# Substitutions in a minibinder against YyaT

The target is YyaT, an uncharacterized protein from Bacillus subtilis. Its site combines helices with an acidic loop, and the binder is a helical miniprotein of 93 residues.

Target sequence: MNIKRITTEADLHEALKIRRGVFIEEQHVSEADEFDEFDTLQEQCQHILVYHENQPVGTGRARIVGHTAKLERICILKPYRKYGLGKIIVSGLEEIMKEKGLTSYKLHGQTQAAGFYQKLGYQISSQEFMEDGIPHVLMTKEISRNIT

Starting binder: SREEAERVRRKAREKLRKLRKYSRRAKRALEELGNRELKRKLEEDFREFQREAEEFERLGKLVANDREYDRLWYFYIMILASVKGILRAIAEN

Here is the predicted structure of the unmutated complex.
């Protein structure tokens, strides 16, 4: 298994470095816009790492907004985008939030990536809007609740 | 190296200037906050942020290489998250 739920500061540090490499260095988002108050280990903020050959190469975050899980900060270091790891990140975050009883999911997907999320069961739920200079759409999904 | 130490200390000073900017924003916002109970609670958080920013300043004068700066950078991001949390709590009330 090549995915890990982040529960330590050392692992969070690795995830933040991956985001620095992708969002700041590659995509030129400002540091002040990229990192925020949800970069914590508090229960409402869930982070994961994904690995390729024992190296942390991707990350994602989910937080609870009302009754909905918002998926955010999904990224993979550029050399590792050819290994299907994006699906693993999204599914991993969904599984964590499904275990918390959440059935409604949303994300702001870059328009060029909408097809990827559609294959994972997300639907476009808004008109296109600009965020950080890049076209985005709201994407939503409903998942059956865990029955225990 | 002496060059490396100067470079990472310069980076730390840049981050400190950002923290000082946020400190002034949060202080002004707290002074204007009318909700007295929330204000007392957030002032406690603000004092903790100030203590962390002071520690960041102290460590920034000592950092000597990229490995040490990487840990200091993580500390900076955590301090940034805390002051942004204060500002968000004020904005929501």
């Amino acid at each position: 298994m090549n995915i890990k739920r982040i529960t330590t500061e050392a692992d969070l540090h690795e995830a933040l470095k991956i985001r620095r490499g992708v969002f700041i260095e590659e995509q030129h988002v400002s540091e002040a816009d990229e990192f925020d108050e949800f970069d914590t280990l508090q229960e409402q903020c869930q982070h994961i790492l994904v690995y390729h050959e024992n190296q942390p190469v991707g990350t994602g975050r989910a937080r609870i907004v009302g009754h909905t899980a918002k998926l955010e900060r999904i990224c993979i270091l550029k050399p590792y985008r050819k290994y299907g790891l994006g699906k693993i990140i999204v599914s991993g975050l969904e599984e964590i939030m499904k275990e918390k009883g959440l059935t409604s999911y949303k994300l702001h997907g870059q328009t060029q990536a909408a097809g990827f999320y559609q294959k994972l069961g997300y639907q476009i739920s808004s008109q296109e809007f600009m965020e950080d200079g890049i076209p985005h759409v709201l994407m939503t999904k409903e998942i059956s609740r865990n029955i225990t | 190296s002496r060059e490396e130490a100067e470079r990472v200390r310069r980076k730390a000073r840049e981050k400190l200037r950002k923290l000082r900017k946020y400190s002034r924003r949060a202080k002004r916002a707290l002074e204007e906050l009318g909700n007295r109970e929330l204000k007392r609670k957030l002032e406690e958080d603000f004092r903790e942020f100030q203590r962390e920013a002071e520690e960041f300043e102290r460590l920034g004068k000592l950092v000597a290489n990229d490995r040490e700066y990487d840990r200091l950078w993580y500390f900076y991001i955590m301090i940034l998250a805390s002051v942004k949390g204060i500002l968000r709590a004020i904005a929501e009330n």

One stretch of the site runs from target E9 to R20, and another from E31 to T40. Binder helix 3 lies across both, with helix 1 alongside. All structures and outcomes here come from computation, and none has been checked by experiment.

Each design is built from, and compared with, the best one so far, called the reference. Substitutions always name binder residues.

## The contact face and its surroundings

Q: Binder K21 in helix 1 and L33 in a loop make no consistent contact with the target. What does K21R/L33F do?

A: Predicted affinity is about unchanged, and the start remains the reference. Neither new side chain engages the target, which probably explains the result.

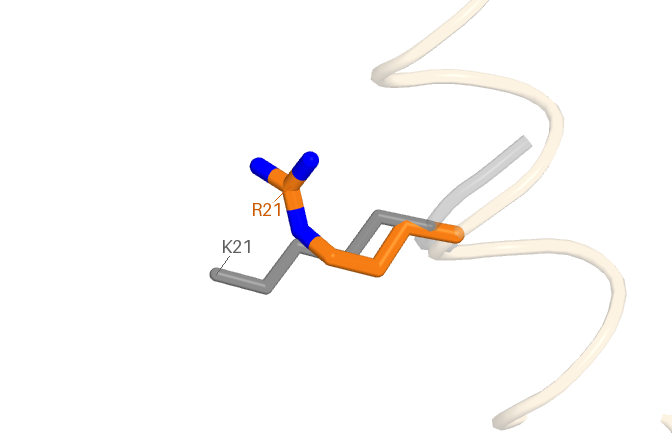
K21R, with no target residue near enough to draw; close-ups show old side chains in gray, new ones in orange and target residues in blue. Here and below, any dashes link polar atoms that lie close in one sampled model; some don't hold up in repeat predictions, and the text doesn't count them.

Q: In helix 3, Y74 rests against target E9, L12, H13 and L16, while L80 grazes target F35. How does Y74V/L80F fare?

A: It ranks far lower and is dropped. V74 reaches only target H13, and F80 meets target A32. Binder D70 loses its bonds to target H13 and K17, although binder K18 and Y76 gain bonds to target E31. Losing the broad ring at 74 is the likeliest cause, but the substitutions are not tested separately.

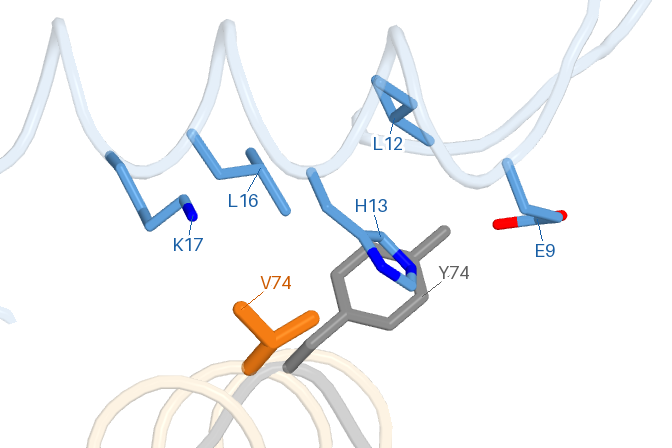
Y74V with target E9, L12, H13, L16 and K17.

Q: K15 in helix 1 forms a salt bridge with target E31. What follows from K15Q?

A: The design comes out slightly ahead in the prediction and becomes the reference. Q15 hydrogen-bonds to E31, and binder K84 now lies against target D36. A neutral residue may suit this position in a helix crowded with positive charges.

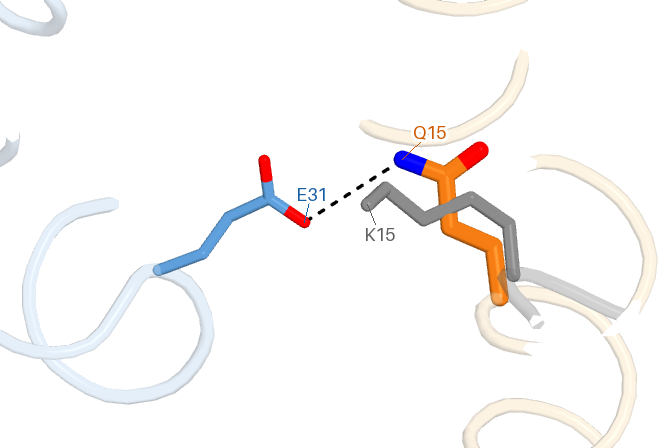
K15Q with target E31.

## The middle of helix 3

Q: Binder I77 sits against target E31 and F35. How does I77V compare?

A: The two rank about level, so I77 stays. Valine contacts target L16 and F35, while binder D70 loses a backbone hydrogen bond with target H13. A smaller branched hydrophobe apparently covers this patch adequately.

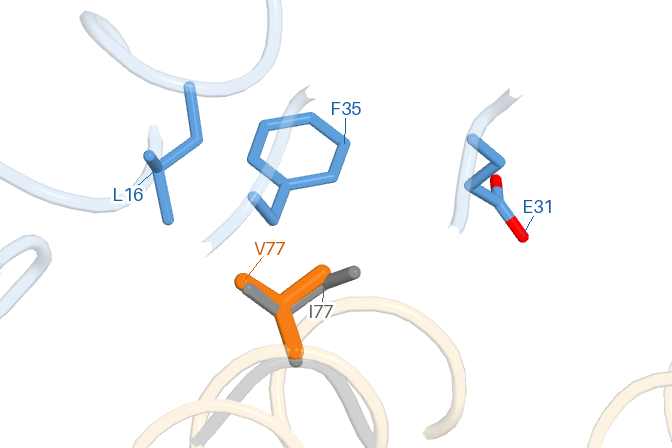
I77V with target L16, E31 and F35.

Q: What happens when I77D replaces that same isoleucine beside target E31 and F35?

A: Predicted affinity falls sharply, and the substitution is discarded. The binder can no longer be placed reliably on the target. Aspartate would probably bury a charge against F35 and be repelled by nearby acidic residues.

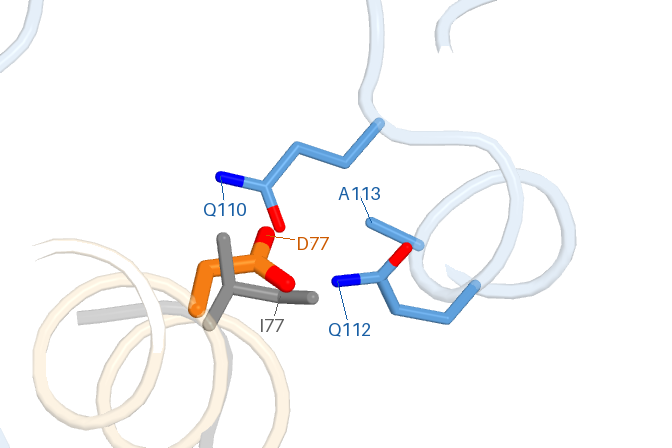
I77D, with the old binder superposed on the new pose, near target Q110, Q112 and A113.

Q: Binder W73 contacts target H13, L16, K17, R20 and F35 and hydrogen-bonds to E31. Farther along the helix, binder G85 skims target E37. What is the effect of W73E/G85I?

A: The modelled interaction gets much weaker, and the reference stands. The pose is too uncertain to assign contacts. Glutamate plausibly cannot replace the broad surface of tryptophan or donate its hydrogen bond, though G85I may share responsibility.

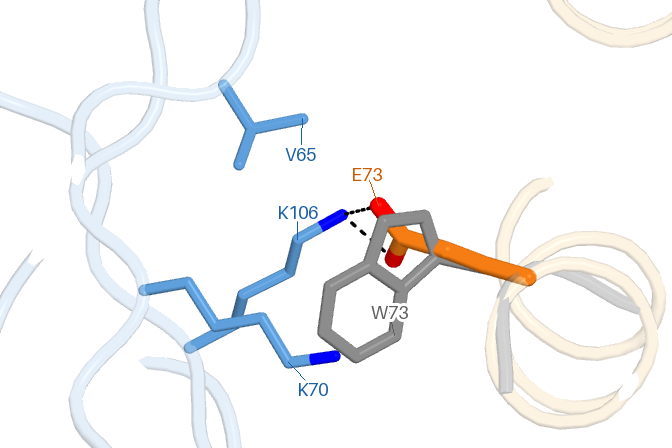
W73E, with the old binder superposed on the new pose, near target V65, K70 and K106.

Q: Binder Y74 now hydrogen-bonds to target E9 alongside its ring contacts, and M78 lightly brushes target E9, L12, L16 and D39. Where does Y74F/M78Q rank?

A: It roughly ties with the reference and is not kept. F74 preserves the ring contacts but lacks the hydroxyl that bonds to E9, while Q78 hydrogen-bonds to the backbone of target D39. Both substitutions could be neutral, or their effects could cancel.

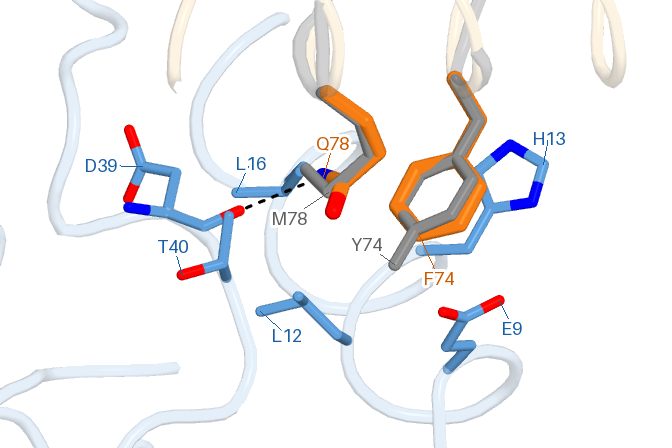
Y74F/M78Q with target E9, L12, H13, L16, D39 and T40.

## Along helix 1

Q: Binder R13 has no lasting contact with the target. Does R13A matter?

A: The prediction hardly moves, and R13 is retained. Alanine makes no contact either. Binder R88 loses both its packing against target F38 and its proximity to the like-charged target R63, changes that may offset each other.

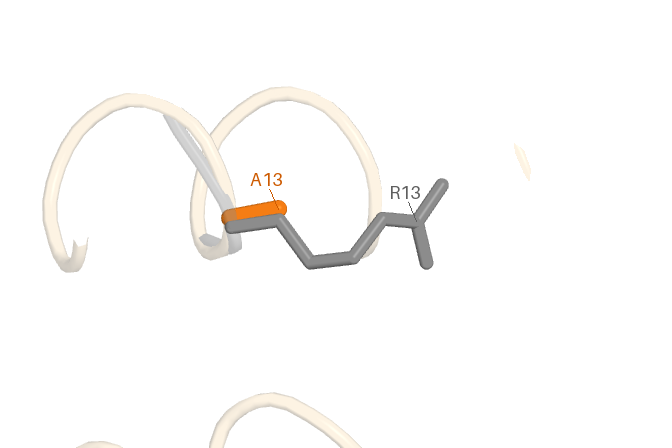
R13A, with no target residue near enough to draw.

Q: Binder Q15 hydrogen-bonds to target E31. What comes of shortening it with Q15N?

A: Predicted affinity holds about steady, so Q15 stays. Asparagine scarcely reaches E31, and binder K84 loses contact with target D36. Meanwhile, binder K18 forms a salt bridge with target E31, R71 hydrogen-bonds to target H13, and M78 meets target D39. The bond from position 15 thus seems replaceable.

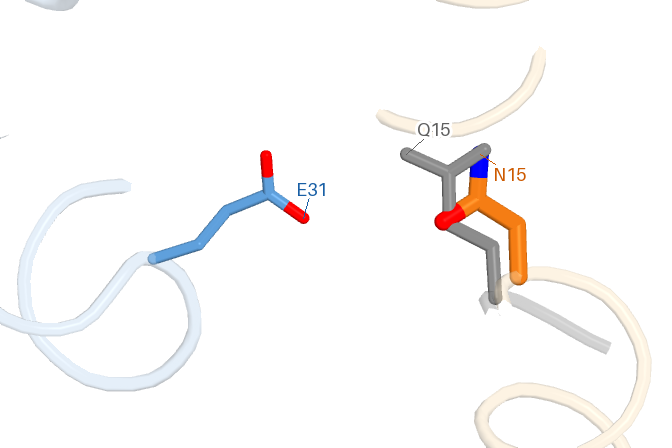
Q15N with target E31.

Q: Binder Y22 makes only glancing contact with target A32. What does Y22W change?

A: The ranking is much the same, and the reference stands. The larger ring still only grazes A32. Binder K18 and Y76 gain bonds to target E31 as Q15 loses its own, and binder A81 parts from target E37, apparently an even trade.

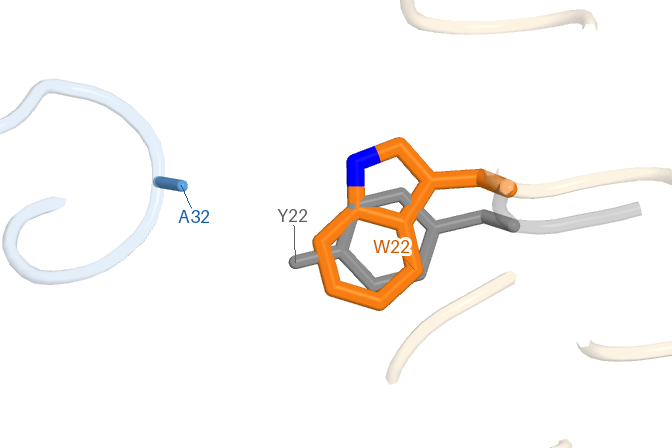
Y22W with target A32.

## Around the acidic loop and the interface edges

Q: Binder M78 lies loosely beside target E9, L12, L16 and D39. How does M78Q fare alone?

A: Predicted affinity rises, making K15Q/M78Q the reference. Q78 again hydrogen-bonds to the backbone of target D39, probably anchoring a position that methionine fills poorly. Since the earlier Y74F/M78Q design only tied, the hydroxyl of Y74 also appears to contribute.

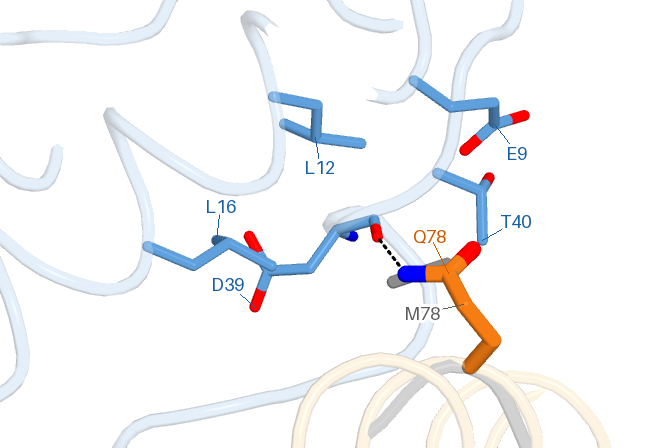
M78Q with target E9, L12, L16, D39 and T40.

Q: S82 in helix 3 makes no regular contact with the target. What does S82G do?

A: The modelled interaction is about as strong as before, and serine stays. Glycine adds no contact, and a salt bridge gained between binder D70 and target R20 brings no evident net benefit.

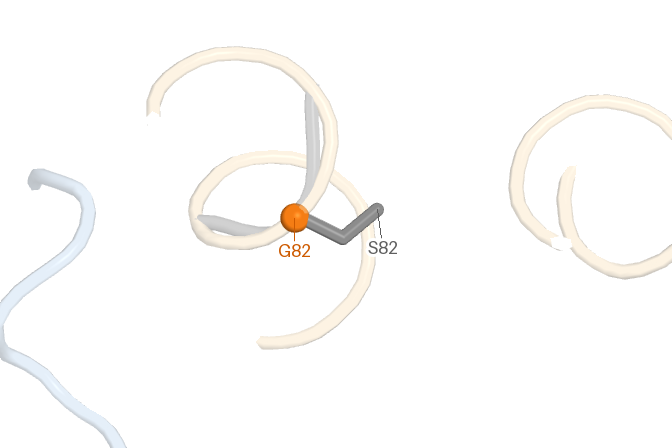
S82G, with no target residue near enough to draw.

Q: Binder Q78 bonds to the backbone of target D39. How does Q78H compare?

A: It comes out slightly behind in the prediction, so glutamine remains. Histidine instead hydrogen-bonds to target E9 and leans on T40. Binder Y74 trades its packing against target E9 and L12 for a bond to the E9 backbone, and D70 loses its backbone bond with target H13. Binder K18 and L80 gain contact with target A32. The rigid ring may shift helix 3 into a slightly poorer fit.

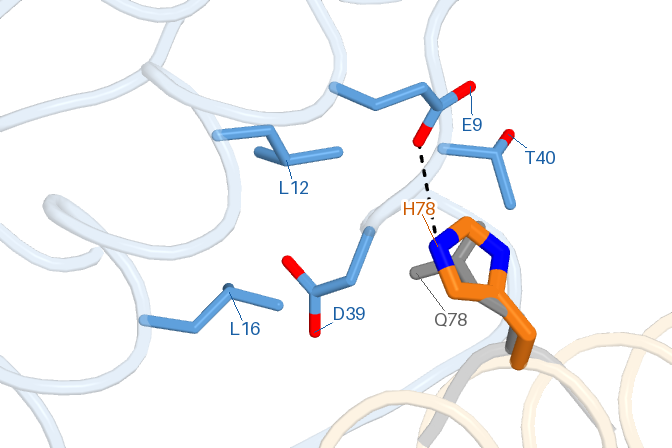
Q78H with target E9, L12, L16, D39 and T40.

Q: K18 in helix 1 just reaches target E31, while R67 in helix 3 has no stable target contact. What results from K18V/R67K?

A: The modelled interaction gets stronger, and both substitutions join the reference. V18 nestles against target A32, whereas K67 stays uninvolved. The small hydrophobic contact is a plausible explanation, but neither substitution is tested alone.

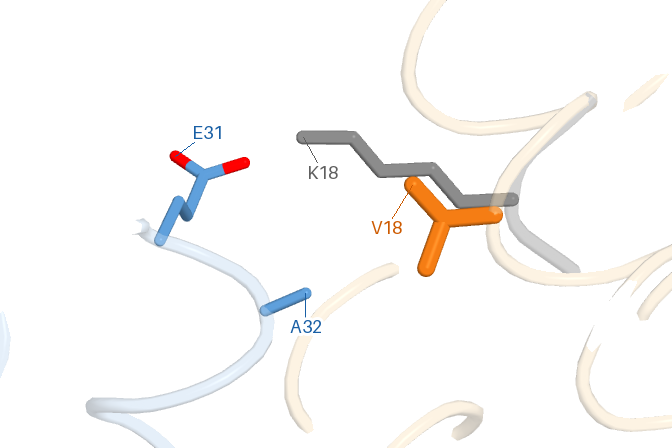
K18V with target E31 and A32.

Q: Binder G85 has marginal contact with target E37. Where does G85F rank?

A: It is about even with the reference, and glycine is kept. Phenylalanine also only skims E37, suggesting that this position has room for bulk but little to grip.

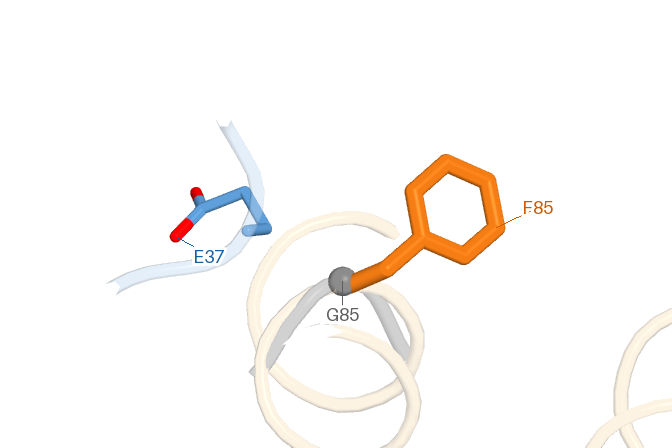
G85F with target E37.

## The interface as a whole

The best design carries K15Q/K18V/R67K/M78Q. It ranks far higher than the start, and its interface is predicted with confidence.

Final binder: SREEAERVRRKAREQLRVLRKYSRRAKRALEELGNRELKRKLEEDFREFQREAEEFERLGKLVANDKEYDRLWYFYIQILASVKGILRAIAEN

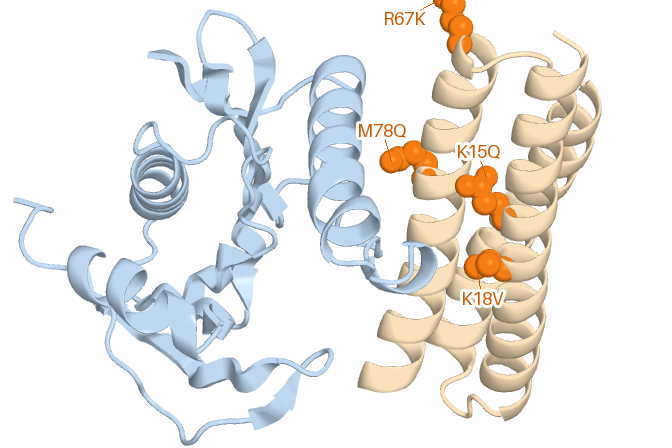
The final complex, with the target in pale blue, the binder in pale orange and side chains that differ from the start as orange spheres.

The predictions favor an aromatic and hydrophobic center on binder helix 3. W73 spans target H13, L16, K17, R20 and F35 and bonds to E31. Y74 covers target E9, L12, H13 and L16, with its hydroxyl bonding to E9. Position 77 suits isoleucine or valine against target L16 and F35.

Around this center, the favored contacts are mostly polar. Binder D70 pairs with target H13 and K17, K84 with the backbone of target A32 and F35, and R88 with target E37, which the small binder A81 also touches. At 78, glutamine reaching the target D39 backbone ranks above methionine or histidine. On helix 1, a neutral amide at 15 is mildly preferred, and valine at 18 is favored in combination with K67.

The predictions argue against an acidic residue at 77 and, on the evidence of paired substitutions, against giving up the rings at 73 and 74. Extra bulk at 22 or 85 brings no predicted gain.